Fitting a nanobody to a greasy helix ringed with arginines

Some binding sites ask for two kinds of chemistry at once. The one here, on an L-ornithine N(alpha)-acyltransferase from Roseobacteraceae, centers on a helix whose exposed face is mostly alanine, with a tryptophan and an isoleucine among them. Such a surface offers little to hydrogen-bond with, so a binder has to cover it with well-fitted hydrophobic side chains. Around it, though, sit several arginines, whose positive charges need an answer too. The binder is a nanobody, and the question at each step is which side chain suits which patch.

Nothing here was measured: both the structures and the effects on binding come from a structure prediction model.

The target sequence: MLAVAPSFALRYARGADDLAAVQRLRYEVFAAELGAAGPGVCHVAQREADAFDPHASHLMLEDIAGERPHLAGVYRIMDRAQASAAGGFSSAAEFDLGPLIDSGRPLLELGRSCLRPAYRGGRAMHVLWAGLAAHIRTTGAEVLFGAASFAGTDPDALSAPLQMLMADHLAPVDLRTRAWGAGAVRVTPAGPGDRKAAMRATPPLIKAYLRIGGVVGQDAYVDRHFGTTDVCMILDVTTLPPQVAAQYGRRGDLGR

The starting nanobody: QVQLQESGGGLVQAGGSLRLSCATSTHINSDYVMAWFRQAPGKEREFVAVLLVLFGMTDYANSVKNRFTISRDNAKNTVYLQMNSLKPEDTAVYYCAALDLAKQTLEDLTFDNWGQGTQVTVSS

This is the structural model for those sequences.
């Protein structure tokens, strides 16, 4: 029982039924709600799936308040060994991961993070991150990374938050991935705009990573299947965050 | 095993403030989740505030949001609960608790280290 959220339980997906539930939640959020398309989306089965799923660990957050557990959220996570078995990390399709791979450090790729709408903006996010923290501490992962998405495929419409990320939150050279391939878009760092407005235009997941010390790789990638513009988020968990400040009174301004 | 000792409780009038301290026997590193719980007479122990040290993330019970703040000072091996705008309903024994993420499985996360508690009494 997780004492901080008595209606939630955490576990890893085990077996075909759990994986199917994970893939159905991903379909509901990414395909049905957000309009993602492409070969991984099956409307008949109502699943969003890819070739990495059998090799990955899937963290499941369940609401256990009712008669039956109700899947509230998921994270897909892959370490170096899992990625090797899968033929590489999923985000390598969009980003040059060379600096991370060559570092030799324990890596953990995060992806397919989603919460059902009813659980957004509440305690579910913190419980899911507590589960991620438990995984990191038991496995010794040091550098977390993955694609994090803006909605839309027009990078000019996203110029303000993208330019802010490159100017103020760019990863150090030894961790700096770079968007590559046909969807890659160069993002010029610039800060003449209103930082508060740029931050407001930044998706909640990206803001959550920034708040805990996350940084971004260079440039963005347009994913026309998912209908997104992606950046590579990178977090080195061996650096403790600054002392916790009293930010609670501004909860609407900080996202989730 | 980290050892926890609370202090700073006492009697305070409604609307007042109090800061609880939880002295820890060792540095609170990224392996720990630190929390405050409280228990009023005849009631179940309830969650108050939590700090996930690895990410620096905090969360609060709805009844104390915007009034209470959990923090730590690692140089002093201390976790704090700043309590503002206190109400009679906040009267309880307050407990500091620790969960060692390195020693527990994801499916069995429990707070297994507890302080002895400190009484907070809020008079109307």
């Amino acid at each position: 029982m997780l004492a901080v959220a008595p209606s939630f339980a955490l576990r890893y997906a085990r077996g075909a039924d759990d994986l199917a539930a994970v893939q159905r939640l991903r379909y509901e959020v990414f395909a049905a709600e957000l309009g993602a398309a492409g070969p991984g989306v099956c409307h008949v089965a109502q699943r969003e799936a890819d070739a990495f799923d059998p090799h990955a660990s899937h963290l499941m957050l369940e609401d256990i308040a009712g008669e039956r557990p109700h899947l509230a959220g998921v994270y897909r996570i892959m370490d170096r060994a899992q990625a090797s078995a899968a033929g590489g990390f999923s985000s390598a399709a969009e980003f040059d991961l060379g600096p991370l791979i060559d570092s030799g450090r324990p890596l953990l790729e995060l992806g397919r993070s989603c919460l059902r709408p009813a659980y957004r903006g509440g305690r579910a996010m913190h419980v899911l991150w507590a589960g991620l923290a438990a995984h990191i501490r038991t496995t010794g992962a040091e550098v977390l990374f993955g694609a994090a998405s803006f909605a839309g495929t027009d990078p000019d419409a996203l110029s303000a938050p993208l330019q802010m990320l490159m100017a103020d939150h760019l990863a150090p050279v030894d961790l700096r991935t770079r968007a590559w391939g046909a969807g890659a878009v160069r993002v010029t760092p610039a800060g003449p705009g209103d930082r508060k407005a740029a931050m407001r235009a930044t998706p909640p997941l990206i803001k959550a990573y920034l708040r805990i010390g996350g940084v971004v790789g260079q440039d963005a990638y347009v994913d026309r299947h998912f209908g997104t513009t992606d950046v590579c988020m990178i977090l080195d968990v061996t650096t403790l965050p600054p002392q916790v400040a009293a930010q609670y009174g501004r909860r609407g301004d900080l996202g989730r | 095993q980290v050892q926890l000792q609370e202090s700073g409780g006492g009697l305070v009038q409604a609307g007042g403030s109090l800061r609880l301290s939880c002295a820890t026997s060792t540095h609170i590193n990224s392996d720990y989740v630190m929390a405050w719980f409280r228990q009023a007479p005849g009631k179940e122990r309830e969650f108050v505030a939590v700090l996930l040290v690895l990410f620096g993330m905090t969360d609060y019970a709805n009844s104390v949001k915007n009034r209470f703040t959990i923090s730590r000072d690692n140089a002093k091996n201390t976790v704090y609960l700043q309590m503002n705008s206190l109400k009679p309903e906040d009267t309880a024994v307050y407990y500091c608790a620790a969960l060692d993420l390195a020693k527990q499985t994801l499916e069995d996360l429990t707070f297994d280290n507890w302080g002895q508690g400190t009484q907070v009494t809020v008079s109307s």

Residues are numbered sequentially along each chain as shown. In the starting model, the binder's CDR2 supplies Leu52, Leu54 and Phe55 to the target's helix around Trp129, Ala133 and Ile136. Its CDR3 lays Leu101 and Leu109 on the same helix, reaches the strand at Leu10 to Tyr12 with Leu106, and sets Glu107 near Arg11 and Arg14. Asp31, in CDR1, forms a salt bridge with Arg137.

Does L51V/L52G improve, impair or maintain binding? Both residues are in CDR2. Leu51 has no steady contact with the target, while Leu52 packs against Trp129, Ala130 and Ala133. The variant likely impairs binding, with a large predicted loss, so the starting design stands. The model no longer settles on a placement, so there are no new contacts to read. A plausible reason is that glycine has no side chain to cover Trp129, though the two substitutions aren't separated.

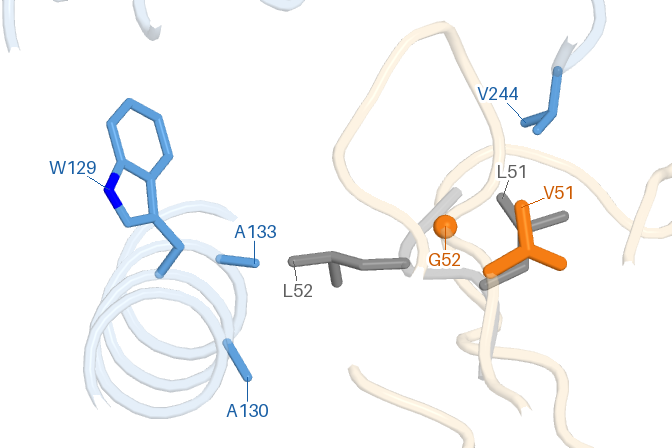
Close-up of L51V/L52G laid onto the earlier design's pose, with old side chains gray, new ones orange and the target's Trp129, Ala130, Ala133 and Val244 blue. These views use one predicted model apiece and draw its polar contacts as dashes; the text goes by what most predictions agree on, which may be fewer bonds.

How would you classify V33I/D108N: affinity-enhancing, affinity-reducing or neutral? Val33 is in CDR1 and Asp108 in CDR3, and neither holds a steady contact with the target. The variant is predicted to be affinity-enhancing, a plain gain, and both substitutions are carried forward. Ile33 now just reaches Ala130, Asn108 still touches nothing, and the binder's Asp31 packs more closely on Arg137. These small changes don't really explain the gain, nor show which substitution matters.

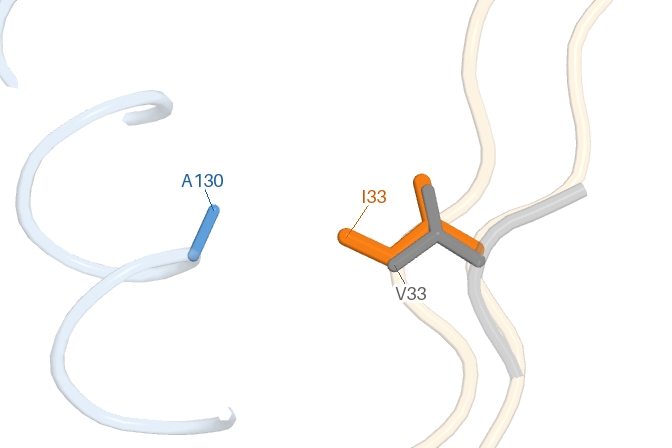
Close-up of V33I beside the target's Ala130.

What's L109V likely to do to binding? Leu109, in CDR3, makes only light contact with the target, but with many residues: Met1, Leu2, Ala3, Leu10, Ala130 and Ala134. The substitution likely diminishes binding, and by a lot, so Leu109 stays. The model finds no reliable pose. Valine is just as hydrophobic in character but shorter, so it may fall short of these neighbors. Even so, the loss is larger than such light contacts would suggest.

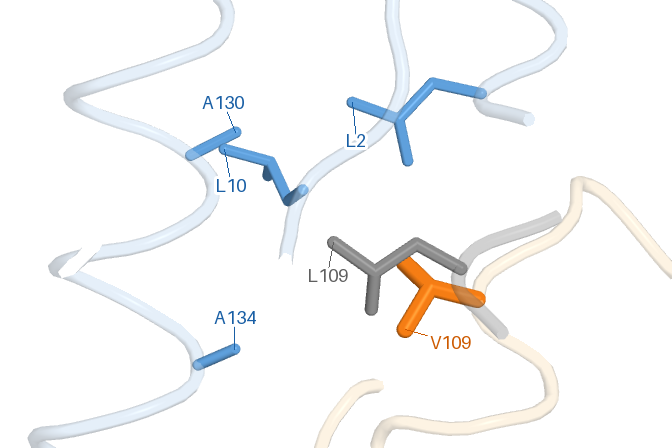
Close-up of L109V laid onto the earlier design's pose, near the target's Leu2, Leu10, Ala130 and Ala134.

Estimate the effect of L101I/E107F, two substitutions in CDR3. Leu101 packs on Ala133, Ala134 and Arg137 of the target, and Glu107 lies against Arg11. The pair likely impairs binding, again with a large predicted drop, and is not kept. No dependable interface remains to inspect. Phenylalanine can't offer a negative charge to the arginines, which may be part of the cost, but the change at Leu101 could contribute as well.

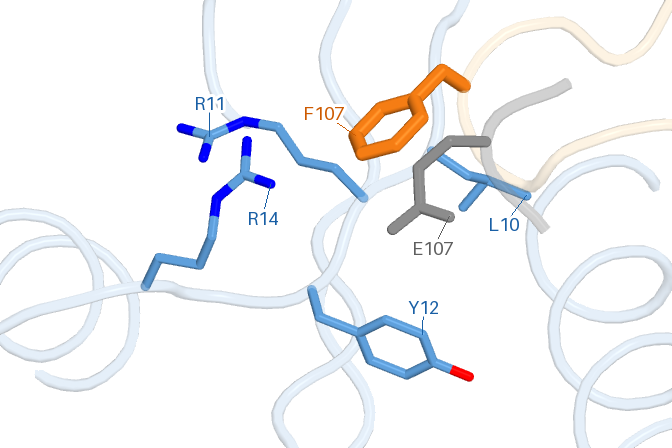
Close-up of E107F, with the target's Leu10, Arg11, Tyr12 and Arg14.

Is D31N/F55I affinity-enhancing, affinity-reducing or neutral? Asp31 packs on Arg137 and forms a salt bridge with it. Phe55, in CDR2, fills a pocket lined by Trp129, Leu132, Ala133, Ile136, Ile212 and Leu235. The variant is predicted to be strongly affinity-reducing, so the best design so far is unchanged. Asn31 keeps a hydrogen bond to Arg137 but not the salt bridge, and Ile55 keeps only Trp129. The pose shifts, and the binder's Phe47 and Val50 leave Val4. The smaller, non-aromatic isoleucine probably fills the pocket poorly, though the lost charge may also count.

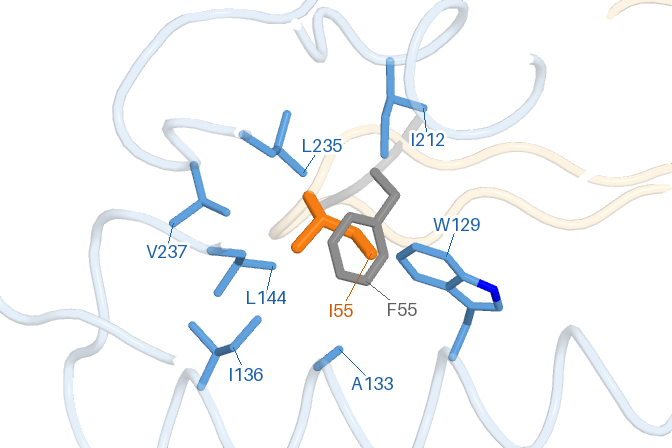
Close-up of F55I, with the target's Trp129, Ala133, Ile136, Leu144, Ile212, Leu235 and Val237.

What might L52W/F55S do to binding? Here the larger side chain moves to position 52, which packs on Trp129 and Ala130, while position 55 gives up its ring in the six-residue pocket. The pair likely diminishes binding, with a large predicted loss, and is dropped. The model can't place this variant with any certainty. Serine is small and polar, a poor match for a hydrophobic pocket, and tryptophan may be too bulky for its spot; the result doesn't separate them.

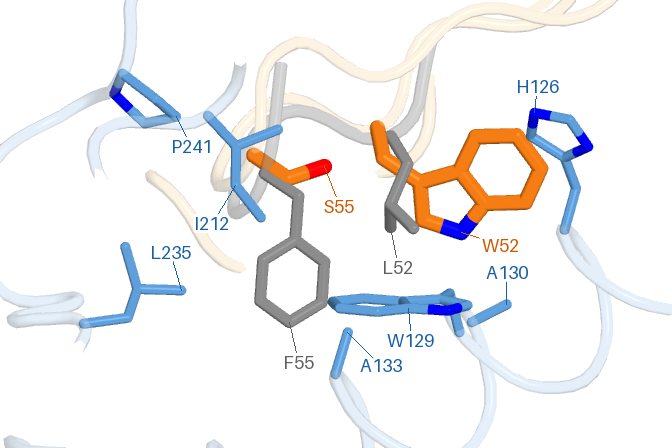
Close-up of L52W/F55S laid onto the earlier design's pose, with the target's His126, Trp129, Ala130, Ala133, Ile212, Leu235 and Pro241.

Would E107W/F111Y improve, impair or maintain binding? Glu107 rests on Arg11, and Phe111, at the end of CDR3, packs on Ala3 and Val4 in the target's N-terminal loop. The variant likely impairs binding, and severely, so both original residues remain. Its modelled interface is too uncertain to describe. As with phenylalanine at position 107, the negative charge is gone, which plausibly hurts beside arginines. Tyrosine's added hydroxyl at position 111 can't be ruled out as a cause.

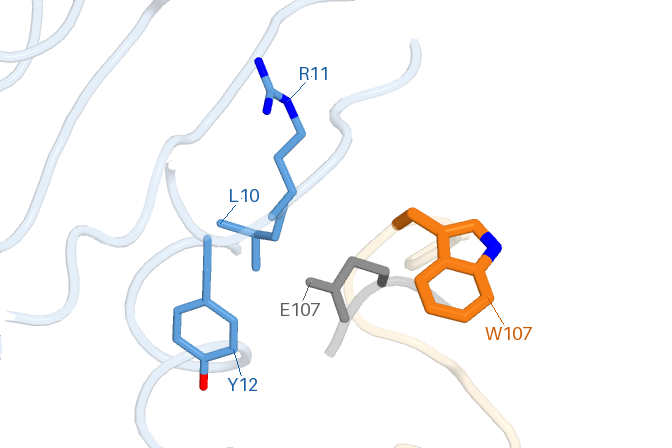
Close-up of E107W, with the target's Leu10, Arg11 and Tyr12.

Now a single substitution, L54I in CDR2: enhancing, reducing or neutral? Leu54 packs on Ala133 and Ile136. The model classes the change as affinity-enhancing, a plain predicted gain, and Ile54 joins the best design so far. It keeps Ile136 and trades Ala133 for Val237. Leucine and isoleucine are the same size and equally greasy, so the benefit probably comes from shape, with the branched side chain suiting these neighbors better.

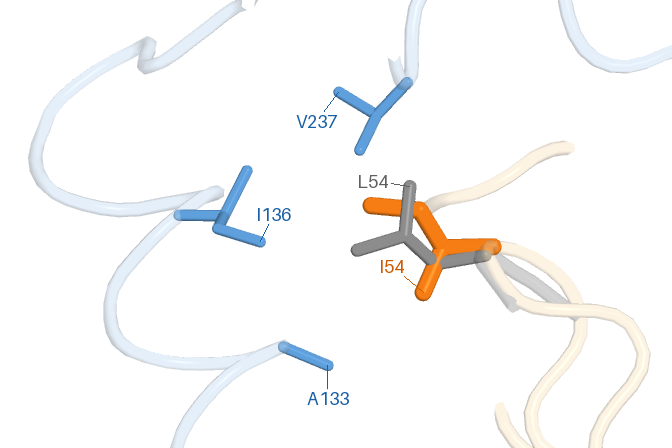
Close-up of L54I, with the target's Ala133, Ile136 and Val237.

What's G56A/F111L likely to do to binding? Gly56, in CDR2, lies loosely near Gln243 and Tyr248, while Phe111 packs on Ala3 and Val4. The variant likely diminishes binding, a plain loss, and is set aside. Ala56 gains a contact with Pro241, but Leu111 holds only Ala3. Losing the aromatic ring's coverage of Val4 is a reasonable suspect, although the alanine may share the blame.

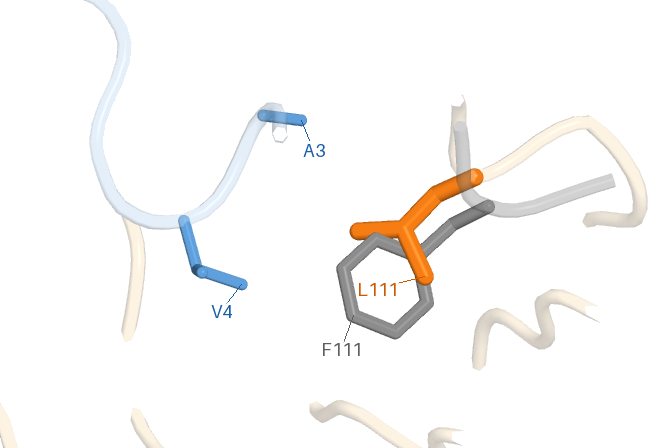
Close-up of F111L, with the target's Ala3 and Val4.

Keep F111L and put lysine at position 56 instead: does G56K/F111L improve, impair or maintain binding? The starting contacts are the same as before. This variant likely impairs binding by a large margin, more than its alanine counterpart, and goes no further. Lys56 packs on Leu240 and Pro241, Leu111 again keeps only Ala3, and Ile54 picks up Ala133. Since F111L is common to both variants, the extra cost traces to lysine over alanine. A charged side chain against hydrophobic neighbors is a likely reason.

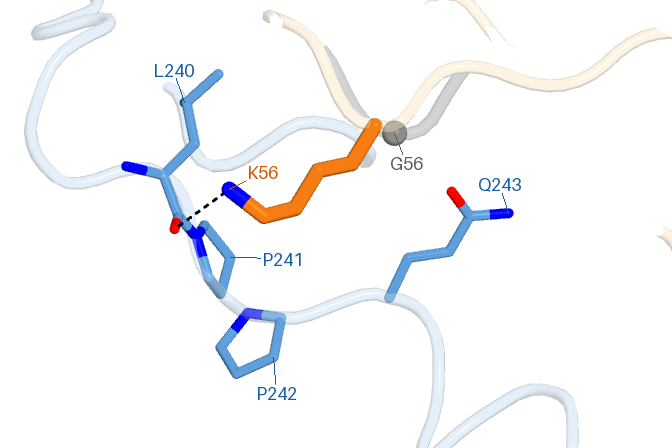
Close-up of G56K, with the target's Leu240, Pro241, Pro242 and Gln243.

How would you classify L101F, made on its own? Leu101 packs on Ala133, Ala134 and Arg137. The substitution is predicted to be affinity-reducing, and strongly, so leucine stays. The computed pose falls apart, leaving no contacts to compare. Phenylalanine is hydrophobic too, so greasiness isn't what is missing; its greater bulk may simply not fit here.

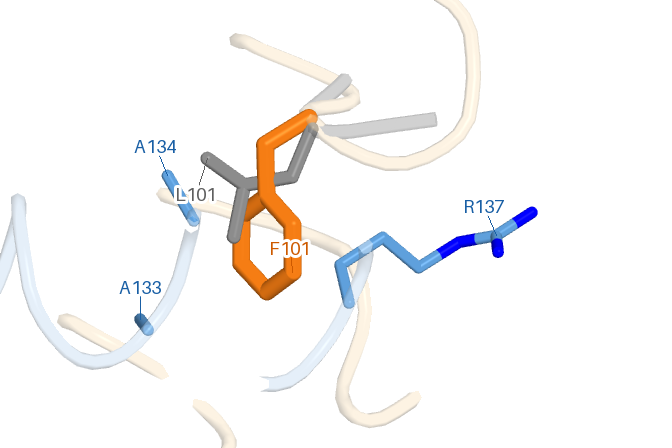
Close-up of L101F laid onto the earlier design's pose, with the target's Ala133, Ala134 and Arg137.

What's D31Y/L106V likely to do? Asp31 has its salt bridge with Arg137, and Leu106, in CDR3, packs on Leu10, Arg11, Tyr12, Leu59 and Gly131. The pair likely enhances binding, a plain predicted gain, and both substitutions are carried forward. Tyr31 still packs on Arg137 without the salt bridge, and the smaller Val106 keeps all five of its partners, while Leu109 lets go of Leu2. An aromatic ring can interact well with arginine's positive charge, which may offset the lost salt bridge. How the gain divides between the two is unknown.

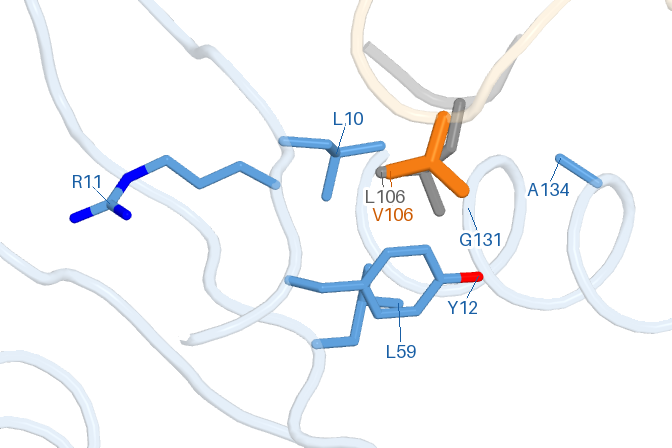
Close-up of L106V, with the target's Leu10, Arg11, Tyr12, Leu59, Gly131 and Ala134.

Estimate whether L52H/E107Q helps, harms or leaves binding alone. Leu52 now packs on His126, Trp129 and Ala130, and Glu107 touches Arg11 and forms a salt bridge with Arg14. The variant likely impairs binding, with a large predicted loss, and is rejected. His52 keeps only Trp129, and Gln107 swaps its arginines for Tyr12. The pose shifts: Tyr32 gains contact with Trp129, but Tyr31 leaves Arg137 and Ile54 leaves Ile136. Glutamine is close to glutamate in size but uncharged, so the missing charge is a fair suspect, alongside the more polar histidine.

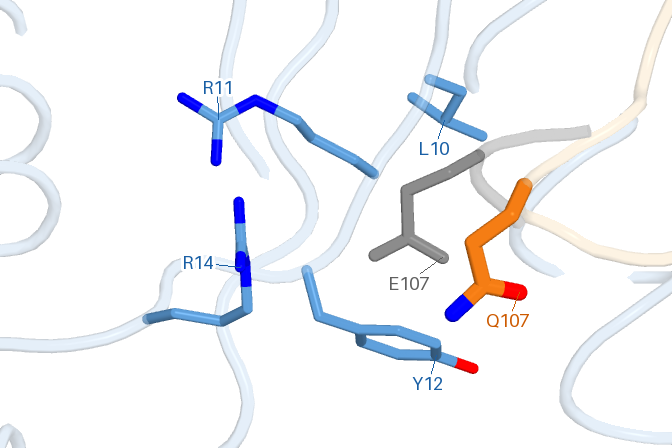
Close-up of E107Q, with the target's Leu10, Arg11, Tyr12 and Arg14.

Is L52M/F55Y enhancing, reducing or neutral? These are milder changes at two familiar CDR2 positions: Leu52 on His126, Trp129 and Ala130, and Phe55 in its six-residue pocket. The prediction is affinity-reducing, by a large margin, and neither is kept. No trustworthy pose emerges. Tyrosine retains the ring but brings a polar hydroxyl into hydrophobic surroundings, which may be costly; methionine's share is unknown.

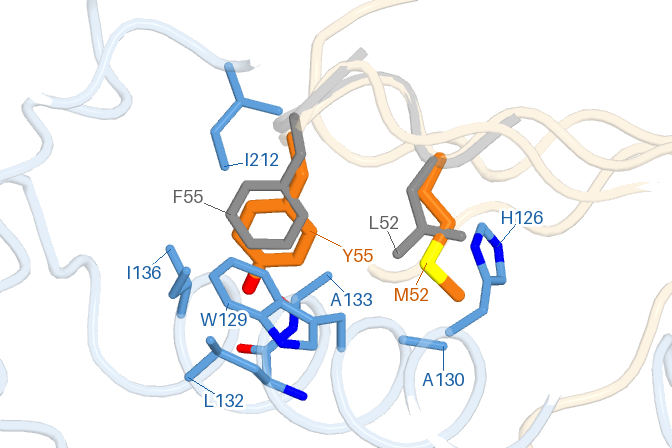
Close-up of L52M/F55Y laid onto the earlier design's pose, with the target's His126, Trp129, Ala130, Leu132, Ala133, Ile136 and Ile212.

What would L52F/L101G do to binding? Leu52 has the contacts just described, and Leu101 packs on Ala133, Ala134 and Arg137. The variant likely diminishes binding greatly, and the best design so far holds. Phe52 turns up against Arg123, His126 and Val127, no longer on Trp129 or Ala130. Gly101 retains only a hydrogen bond from its backbone to Arg137. In the shifted pose Tyr32 gains Ala130 and Ala133, while Tyr31 loses Arg137. Glycine's missing side chain probably leaves the alanines uncovered, though the phenylalanine may matter as much.

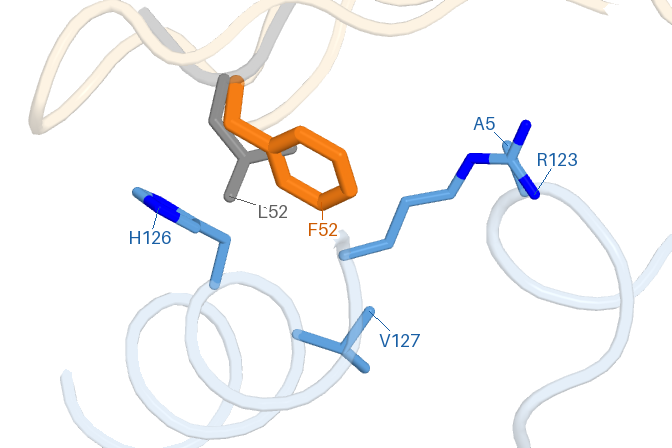
Close-up of L52F, the old binder laid onto the new pose, with the target's Ala5, Arg123, His126 and Val127.

Does Y31D/I54F improve, impair or maintain binding? It returns aspartate to position 31, where Tyr31 packs on Arg137, and puts a ring at position 54, where Ile54 packs on Ile136 and Val237. The variant likely impairs binding, a plain loss, and is not adopted. Locally, the contacts look good: Asp31 regains its salt bridge, and Phe54 touches Ala133 as well as Ile136 and Val237. But the pose shifts, and Val106 loses Leu10 and Gly131 while Phe47 loses Val4. Phenylalanine's bulk may cause the shift, but the contacts don't settle it.

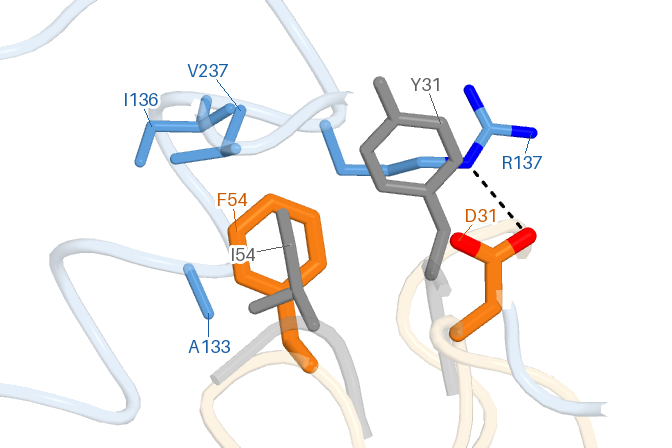
Close-up of Y31D/I54F, with the target's Ala133, Ile136, Arg137 and Val237.

The overall best is therefore the starting nanobody with D31Y, V33I, L54I, L106V and D108N. It is predicted to bind far better than the start, and its modelled interface is confident.

The final nanobody: QVQLQESGGGLVQAGGSLRLSCATSTHINSYYIMAWFRQAPGKEREFVAVLLVIFGMTDYANSVKNRFTISRDNAKNTVYLQMNSLKPEDTAVYYCAALDLAKQTVENLTFDNWGQGTQVTVSS

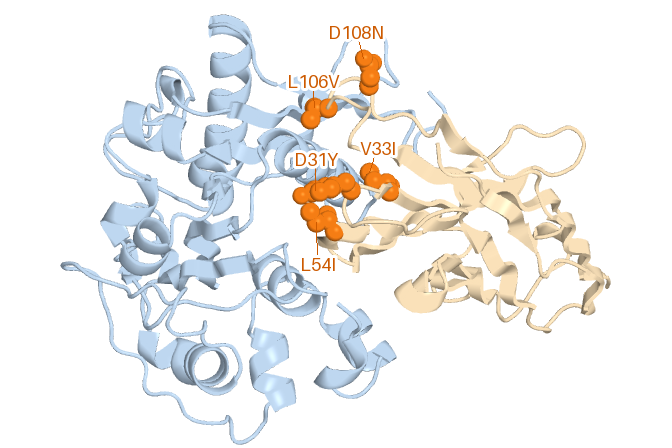
The whole final complex, target pale blue and binder pale orange, with the side chains that differ from the start as orange spheres.

What does this target want from a binder? Above all, the predictions favor close hydrophobic cover of the helix. Position 55 does best with phenylalanine: isoleucine, serine and tyrosine all come with large predicted losses, though always beside another substitution. Position 52 favors leucine over glycine, tryptophan, histidine, methionine and phenylalanine, with the same caveat. At positions 101 and 109 the evidence is cleaner, since phenylalanine at the first and valine at the second are each predicted to be very costly alone. Position 54 prefers isoleucine to leucine; phenylalanine there is less certain, having been tried only with Y31D.

Around the edge, charge and size matter. Glutamate at position 107 suits Arg11 and Arg14, and every uncharged replacement appears in a much weaker variant, though never alone. Tyrosine at position 31 and valine at position 106 work well together against Arg137 and the Leu10 to Tyr12 strand. Phenylalanine at position 111 looks worth keeping over Val4, and position 56 is best left as glycine, with lysine a worse choice than alanine. The general advice the predictions favor is to match shape before adding bulk, keep polar groups out of the pocket around Trp129, and keep a negative charge near Arg11 and Arg14.